Client: The target is an HPt domain-containing protein, with this sequence: MINPNKNNEPLDLTYLRDMSGDSAEFIIEMLDLFKAQTPLYIADLGDAIAAKDWPRASGCAHKIKPTFAYVGREDAKEHMQMMERNARELTDVDQLPAAYEEICKFADVLYQQLDQAKANLQK

The starting binder is: NILDKIELNMDLERAMALILKRLLRRAKGDKKKSAELENIRKVLIAQLERVKGEDAEEAREVIEILRQ

Co-folded model of the target and the binder:
């Protein structure tokens, strides 16, 4: 379940900083990549759910998880893991449209936080 | 430790490899930046070497990009 209290906190970039050492340039490139790619995966997930293409939905959910882990949103990653598992196992698939709407709301917050994190690194 | 626990997306890994190659080219002649970027390259290769199953072939392709 996505925790709305975390939406008011800055992104936890510990994974990216550990991965990159002191390379702000690499971190900025990764933040740009996340903001460019995440909407495409989310749109594809929505299309898969609307088509009831559960294998495709599971694949889309699987592909989104690493981004949420890289930015310290383990709650969103776990939400995607539930969606991936349910689509793969055909369990509670009638609940996936509502779970998708939760991710869309979270993503709107995430995009603003990615912009802020990039701006902070550029100072 | 933490980096070893992230599940991989091969599209993302390929994009990271291309970013890293570009940054390594720009860092040529800068020993400190090059060392930082080489450490990232080694971490990515180690993660990709552990990939099995359906993604294993794509992981090998990304390793090849990183080793160029």
């Amino acid at each position: 379940m996505i925790n709305p209290n975390k939406n008011n906190e800055p992104l936890d970039l510990t994974y990216l900083r550990d991965m990159s050492g002191d390379s702000a340039e690499f971190i900025i490139e990764m933040l740009d990549l996340f903001k460019a790619q995440t909407p495409l995966y989310i749109a594809d997930l929505g299309d898969a759910i609307a088509a009831k293409d559960w294998p495709r939905a599971s694949g889309c959910a699987h592909k989104i998880k690493p981004t949420f882990a890289y930015v310290g949103r383990e709650d969103a990653k776990e939400h995607m893991q539930m969606m991936e598992r349910n689509a793969r196992e055909l369990t509670d698939v009638d609940q996936l449209p509502a779970a998708y709407e939760e991710i869309c709301k979270f993503a709107d917050v995430l995009y603003q936080q990615l912009d802020q994190a990039k701006a902070n690194l550029q100072k | 430790n933490i980096l070893d626990k992230i599940e991989l997306n091969m599209d993302l890994e390929r994009a990271m490899a291309l970013i890293l190659k570009r940054l390594l080219r720009r860092a040529k002649g800068d020993k400190k930046k090059s060392a930082e970027l080489e450490n990232i390259r080694k971490v990515l290769i180690a993660q990709l070497e552990r990939v099995k199953g359906e993604d294993a072939e794509e992981a090998r392709e990304v390793i090849e990009i990183l080793r160029q």

Consultant: Every structure and binding change here is a computed prediction, not a measurement.

Client: The binder's E36, in helix 2, only grazes target S23. Gain, loss or no change from E36H?

Consultant: No real change is predicted, so the starting design remains the current lead. The histidine just brushes target S20 and G21, suggesting that neither side chain contributes much.

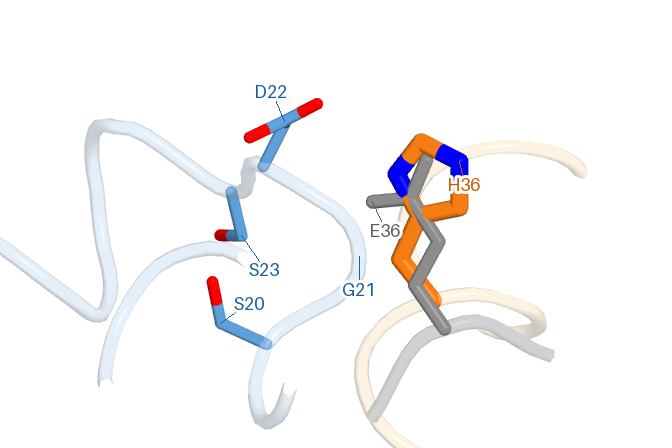
E36H, with the old side chain in gray, the new one in orange, and target S20, G21, D22 and S23 in blue. The close-ups each come from a single predicted structure, whose polar contacts are dashed; only those that persist from model to model count as bonds in the text.

Client: The binder's M10, in helix 1, has no stable contact with the target. Is binding preserved, improved or reduced following M10I?

Consultant: Improved, in the prediction, and M10I is carried forward. Isoleucine makes no lasting contact either, and binder L20 loses touch with target F26, so the contacts don't explain the gain.

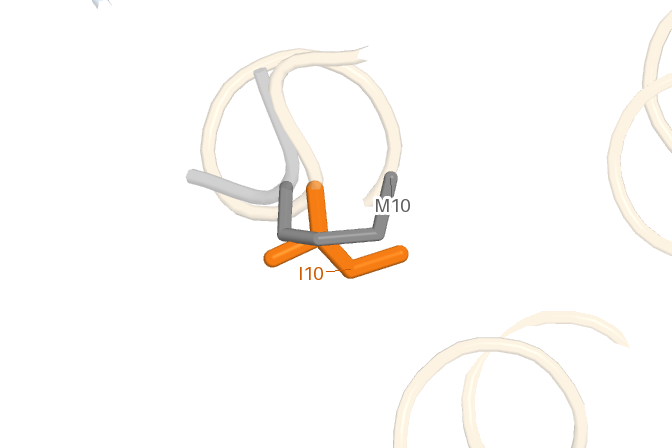
M10I, with no target residue near enough to draw.

Client: L3, in the binder's opening loop, rests against target M19. Does the L3E mutant bind less or more avidly than the current lead?

Consultant: About equally avidly, as modelled, so it isn't kept. Glutamate gives up that contact, but binder E13 gains a hydrogen bond to target Y70 and binder L20 returns to target F26, which may compensate.

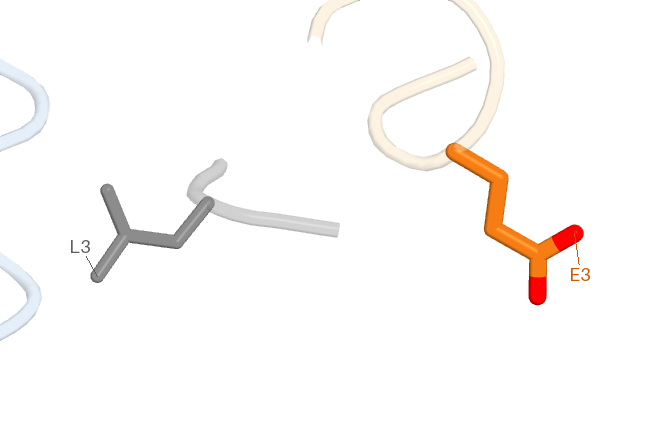
L3E, with the old binder overlaid on the new pose and no target residue close enough to show.

Client: In the same loop, N9 hydrogen-bonds to target Y41 and the backbone of target K63. Is N9R bad news for binding?

Consultant: Yes, predicted binding suffers. Arginine loses both bonds and only skims target Y41 and D44. It is probably too long to place its polar groups where the short amide sits.

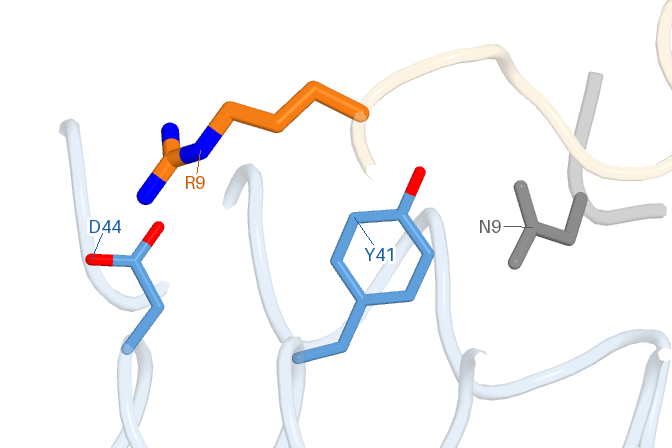
N9R near target Y41 and D44, with the old binder overlaid on the new pose.

Client: Would N9V, replacing that same hydrogen-bonding asparagine, bind better or worse than the current lead?

Consultant: Worse, by prediction. Valine is compact, but its side chain cannot hydrogen-bond and finds no stable partner. The position seems to need suitable polar groups as well as modest size.

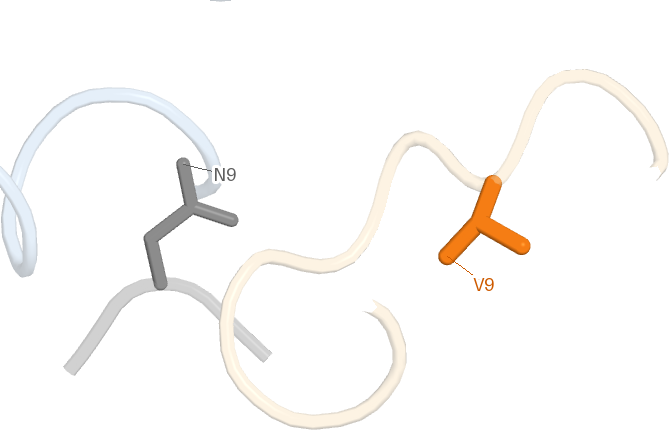
N9V, with the old binder overlaid on the new pose and no target residue within drawing range.

Client: Binder E7 forms a salt bridge with target K65, while binder I40 lies against target M19, S20 and F26. Is E7V/I40N likely to be harmful?

Consultant: Yes, the predicted loss is large. V7 has no lasting contact, and N40 keeps only target S20. Losing either the charge pair or the hydrophobic packing could hurt, and this mutant can't separate them.

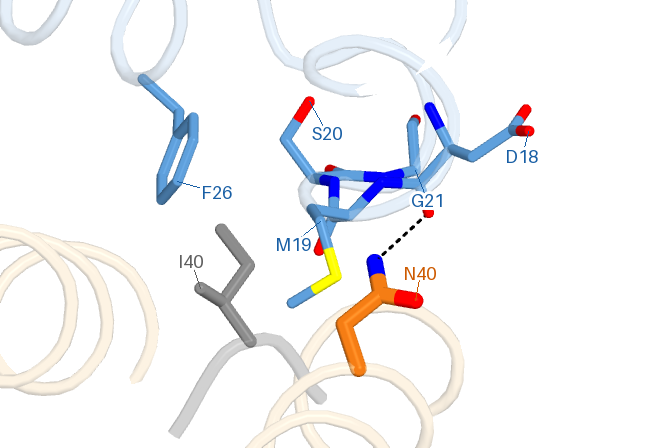
I40N with target D18, M19, S20, G21 and F26.

Client: I19, in binder helix 1, touches target F26, E29 and L33. Gain, loss or no change from I19T?

Consultant: A predicted gain, and I19T joins M10I in the current lead. Threonine sits against target E29 and M30, while the binder's opening loop adds contacts with target D18, P66 and Y70. A smaller, more polar residue may suit the neighboring glutamate and let the binder settle differently.

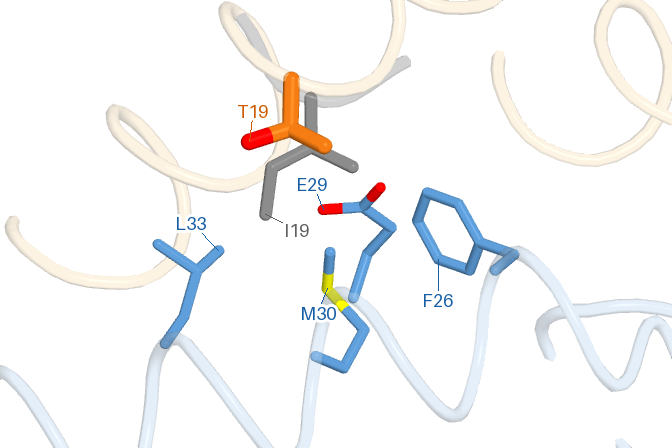
I19T with target F26, E29, M30 and L33.

Client: Binder A15 contacts target L33, and binder D55, in helix 3, scarcely reaches target H62. Does A15K/D55E preserve, improve or reduce binding?

Consultant: It improves predicted binding, and both mutations are carried forward. K15 lies along target L33 and Q37, and E55 hydrogen-bonds to target H62. Extra reach plausibly helps, though neither mutation can be credited alone. The gain comes despite binder N9 losing its hydrogen bond to target Y41, and binder D11 its salt bridge to target K63.

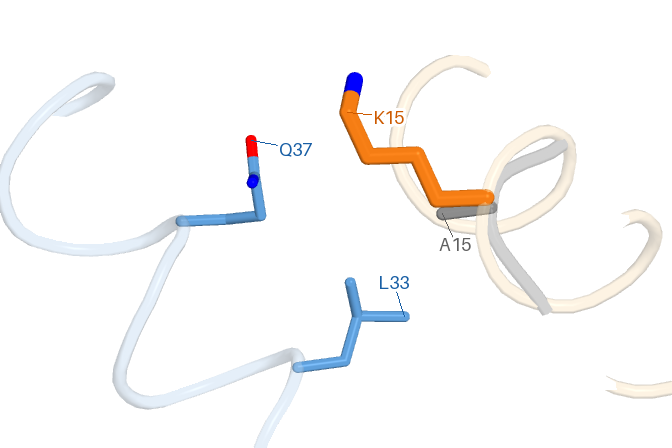
A15K with target L33 and Q37.

Client: Binder L3 now nestles against target Y15, D18 and M19. Does L3A bind less or more avidly than the current lead?

Consultant: Less avidly, as computed. Alanine retains only a glancing contact with target Y15. Leucine covers more of the target in this lead, which may explain why shortening it hurts although L3E is tolerated in the earlier background.

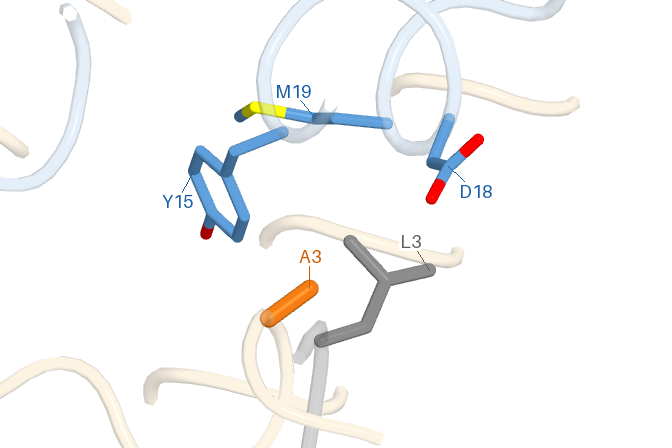
L3A with target Y15, D18 and M19.

Client: Binder E7 pairs with target K65 and touches P66, and binder T19 meets target E29 and M30. Is E7L/T19H bad news?

Consultant: Yes, predicted binding suffers badly. The binder can't be placed reliably, so there are no new contacts to interpret. Removing the charge at position 7 or crowding position 19 with a ring could each contribute, but that is conjecture.

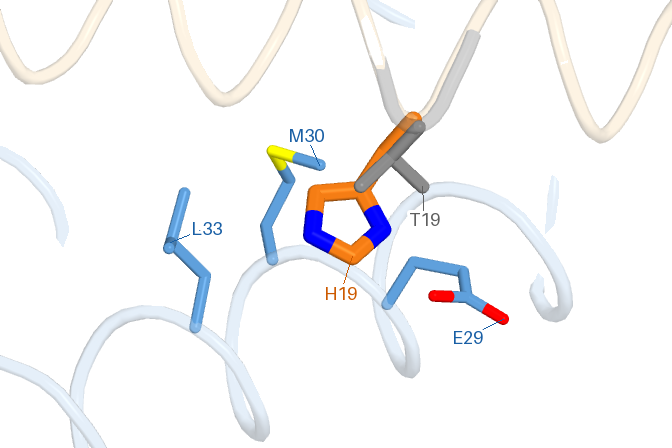
T19H with target E29, M30 and L33.

Client: Would E7T alone, replacing that partner of target K65 and P66, bind better or worse than the current lead?

Consultant: Worse, in the prediction. Threonine only brushes target H62 and P66, and binder N9 loses its hydrogen bonds to target T67 and Y70. Glutamate's length and charge may help position the whole loop.

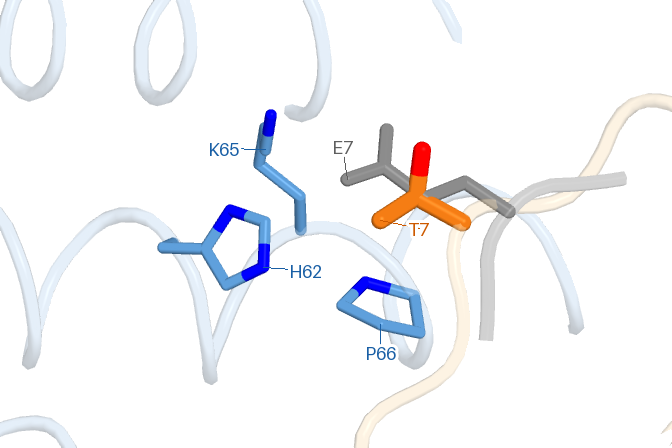
E7T with target H62, K65 and P66.

Client: Binder I6 lies against target Y15, A69 and Y70. Is I6A likely to be harmful?

Consultant: No, it is predicted to be neutral, and the current lead stands. Alanine keeps only target Y15. However, binder E7 gains a salt bridge with target K77, and binder M16 reaches target F34 and Y70, perhaps offsetting the loss.

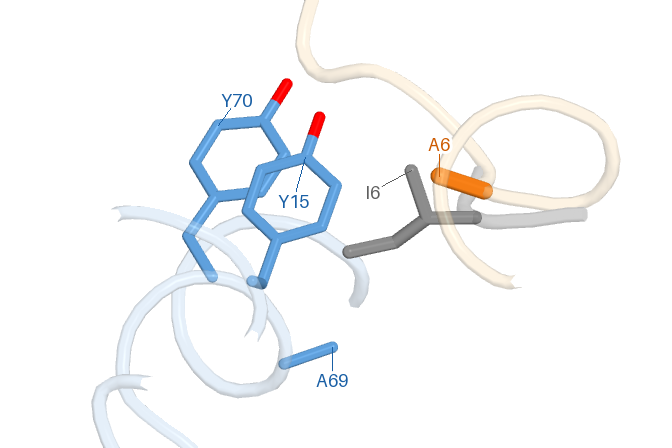
I6A with target Y15, A69 and Y70.

Client: Binder L3 covers target Y15, D18 and M19. Binder N9 hydrogen-bonds to target T67 and the K63 backbone, and through its own backbone to target Y70. Gain, loss or no change from L3F/N9S?

Consultant: A predicted loss. F3 touches only target Y15. S9 sits against target K63 and P66, trading the old network for a bond from its backbone to target H62. Both positions lose partners, so either could be responsible.

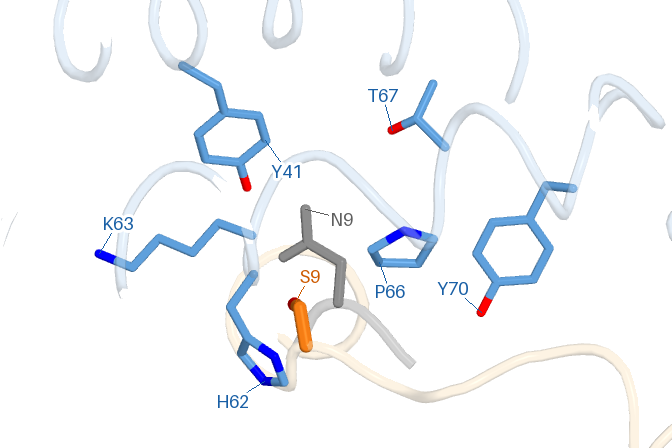
N9S with target Y41, H62, K63, P66, T67 and Y70.

Client: In binder helix 2, K33 forms a salt bridge with target E25, and V43 touches target M19. Is binding preserved, improved or reduced following K33Y/V43L?

Consultant: Reduced, as modelled. Y33 rests on target E25 without pairing charges, and L43 still meets target M19. The missing salt bridge is a plausible cause, but the larger leucine might also shift the binder, whose N9 loses its bonds to target T67 and Y70.

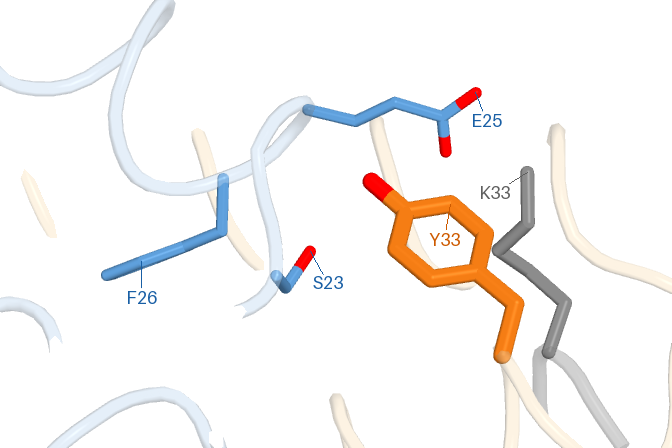
K33Y with target S23, E25 and F26.

Client: L23, in binder helix 1, leans on target F26 and E29. Does L23R bind less or more avidly than the current lead?

Consultant: About equally avidly, by prediction, so leucine stays. Arginine forms salt bridges with target E25 and E29 but leaves F26. Exposed charge pairs compete with water, so they may do no more than repay the lost hydrophobic contact.

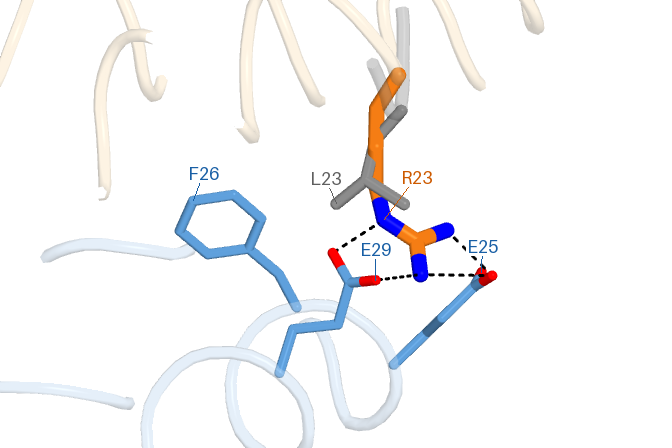
L23R with target E25, F26 and E29.

Client: Binder D11 hydrogen-bonds to target Y41, and binder K15 runs along target L33 and Q37. Is D11F/K15R bad news?

Consultant: Yes, predicted binding falls sharply. R15 keeps the same partners, while F11 touches target Y41 without the hydrogen bond. The binder's loop also loses its salt bridge to target K65 and its bond to the K63 backbone. D11F is the more drastic chemical change, but its effect isn't isolated.

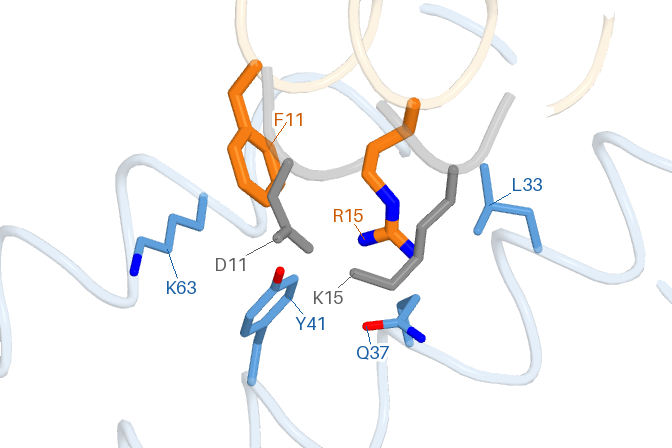
D11F/K15R with target L33, Q37, Y41 and K63.

Client: M16, in binder helix 1, contacts target M30. Would M16Y bind better or worse than the current lead?

Consultant: Neither, as the prediction is about the same, so it isn't kept. Tyrosine reaches target M19, M30, L33 and Y70 and hydrogen-bonds to the M30 backbone. Losses elsewhere, including binder E7's salt bridge with target K65, may cancel the benefit.

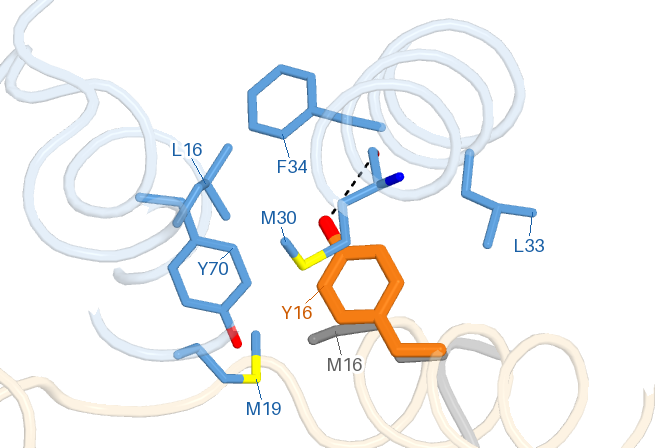
M16Y with target L16, M19, M30, L33, F34 and Y70.

Client: A turn along that helix, binder L20 sits against target F26. Is L20Y likely to be harmful?

Consultant: Yes, it is predicted to be very harmful. Tyrosine finds no stable target contact, and the binder's N9 loses its bonds to target T67 and Y70. The F26 contact also disappears with the favorable M10I, so its loss alone is an unlikely explanation. The bulky ring may instead disturb how the binder sits.

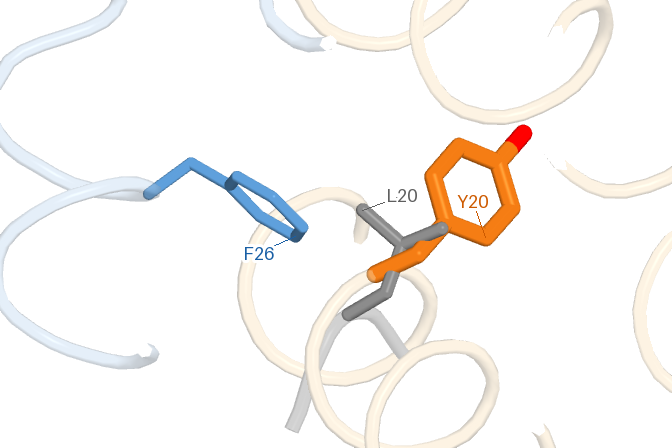
L20Y with target F26.

Client: Which design comes out best overall?

Consultant: The M10I/A15K/I19T/D55E mutant, which is predicted to bind far better than the start and has a confidently modelled interface. Its sequence is: NILDKIELNIDLERKMALTLKRLLRRAKGDKKKSAELENIRKVLIAQLERVKGEEAEEAREVIEILRQ

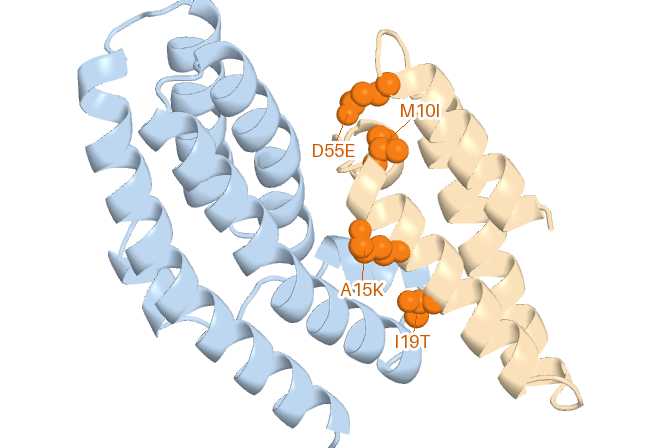
The whole final complex, with the target in pale blue, the binder in pale orange and the side chains that differ from the start as orange spheres.

Client: What does this target want from a binder?

Consultant: The predictions favor medium-sized hydrophobic side chains over the target's Y15, M19, F26, M30, L33, F34 and Y70. The binder supplies L3, L12, M16, L20 and I40, among others, though the case for L12 rests on contacts alone.

Beside that patch, they favor well-placed polar groups: asparagine at binder position 9 for target T67 and the K63 backbone, and glutamate at 7 for target K65. At binder position 19, threonine does better than isoleucine. Paired mutations give less certain support to binder D11 facing target Y41, K15 along target L33 and Q37, K33 opposite target E25, and E55 reaching target H62. Isoleucine is favored at binder position 10, for no evident reason.

They argue against arginine or valine at binder position 9, threonine at 7, alanine at 3 and especially tyrosine at 20. Positions 6, 16, 23 and 36 tolerate the substitutions tried, but extra contacts there bring no predicted gain when others are given up in exchange.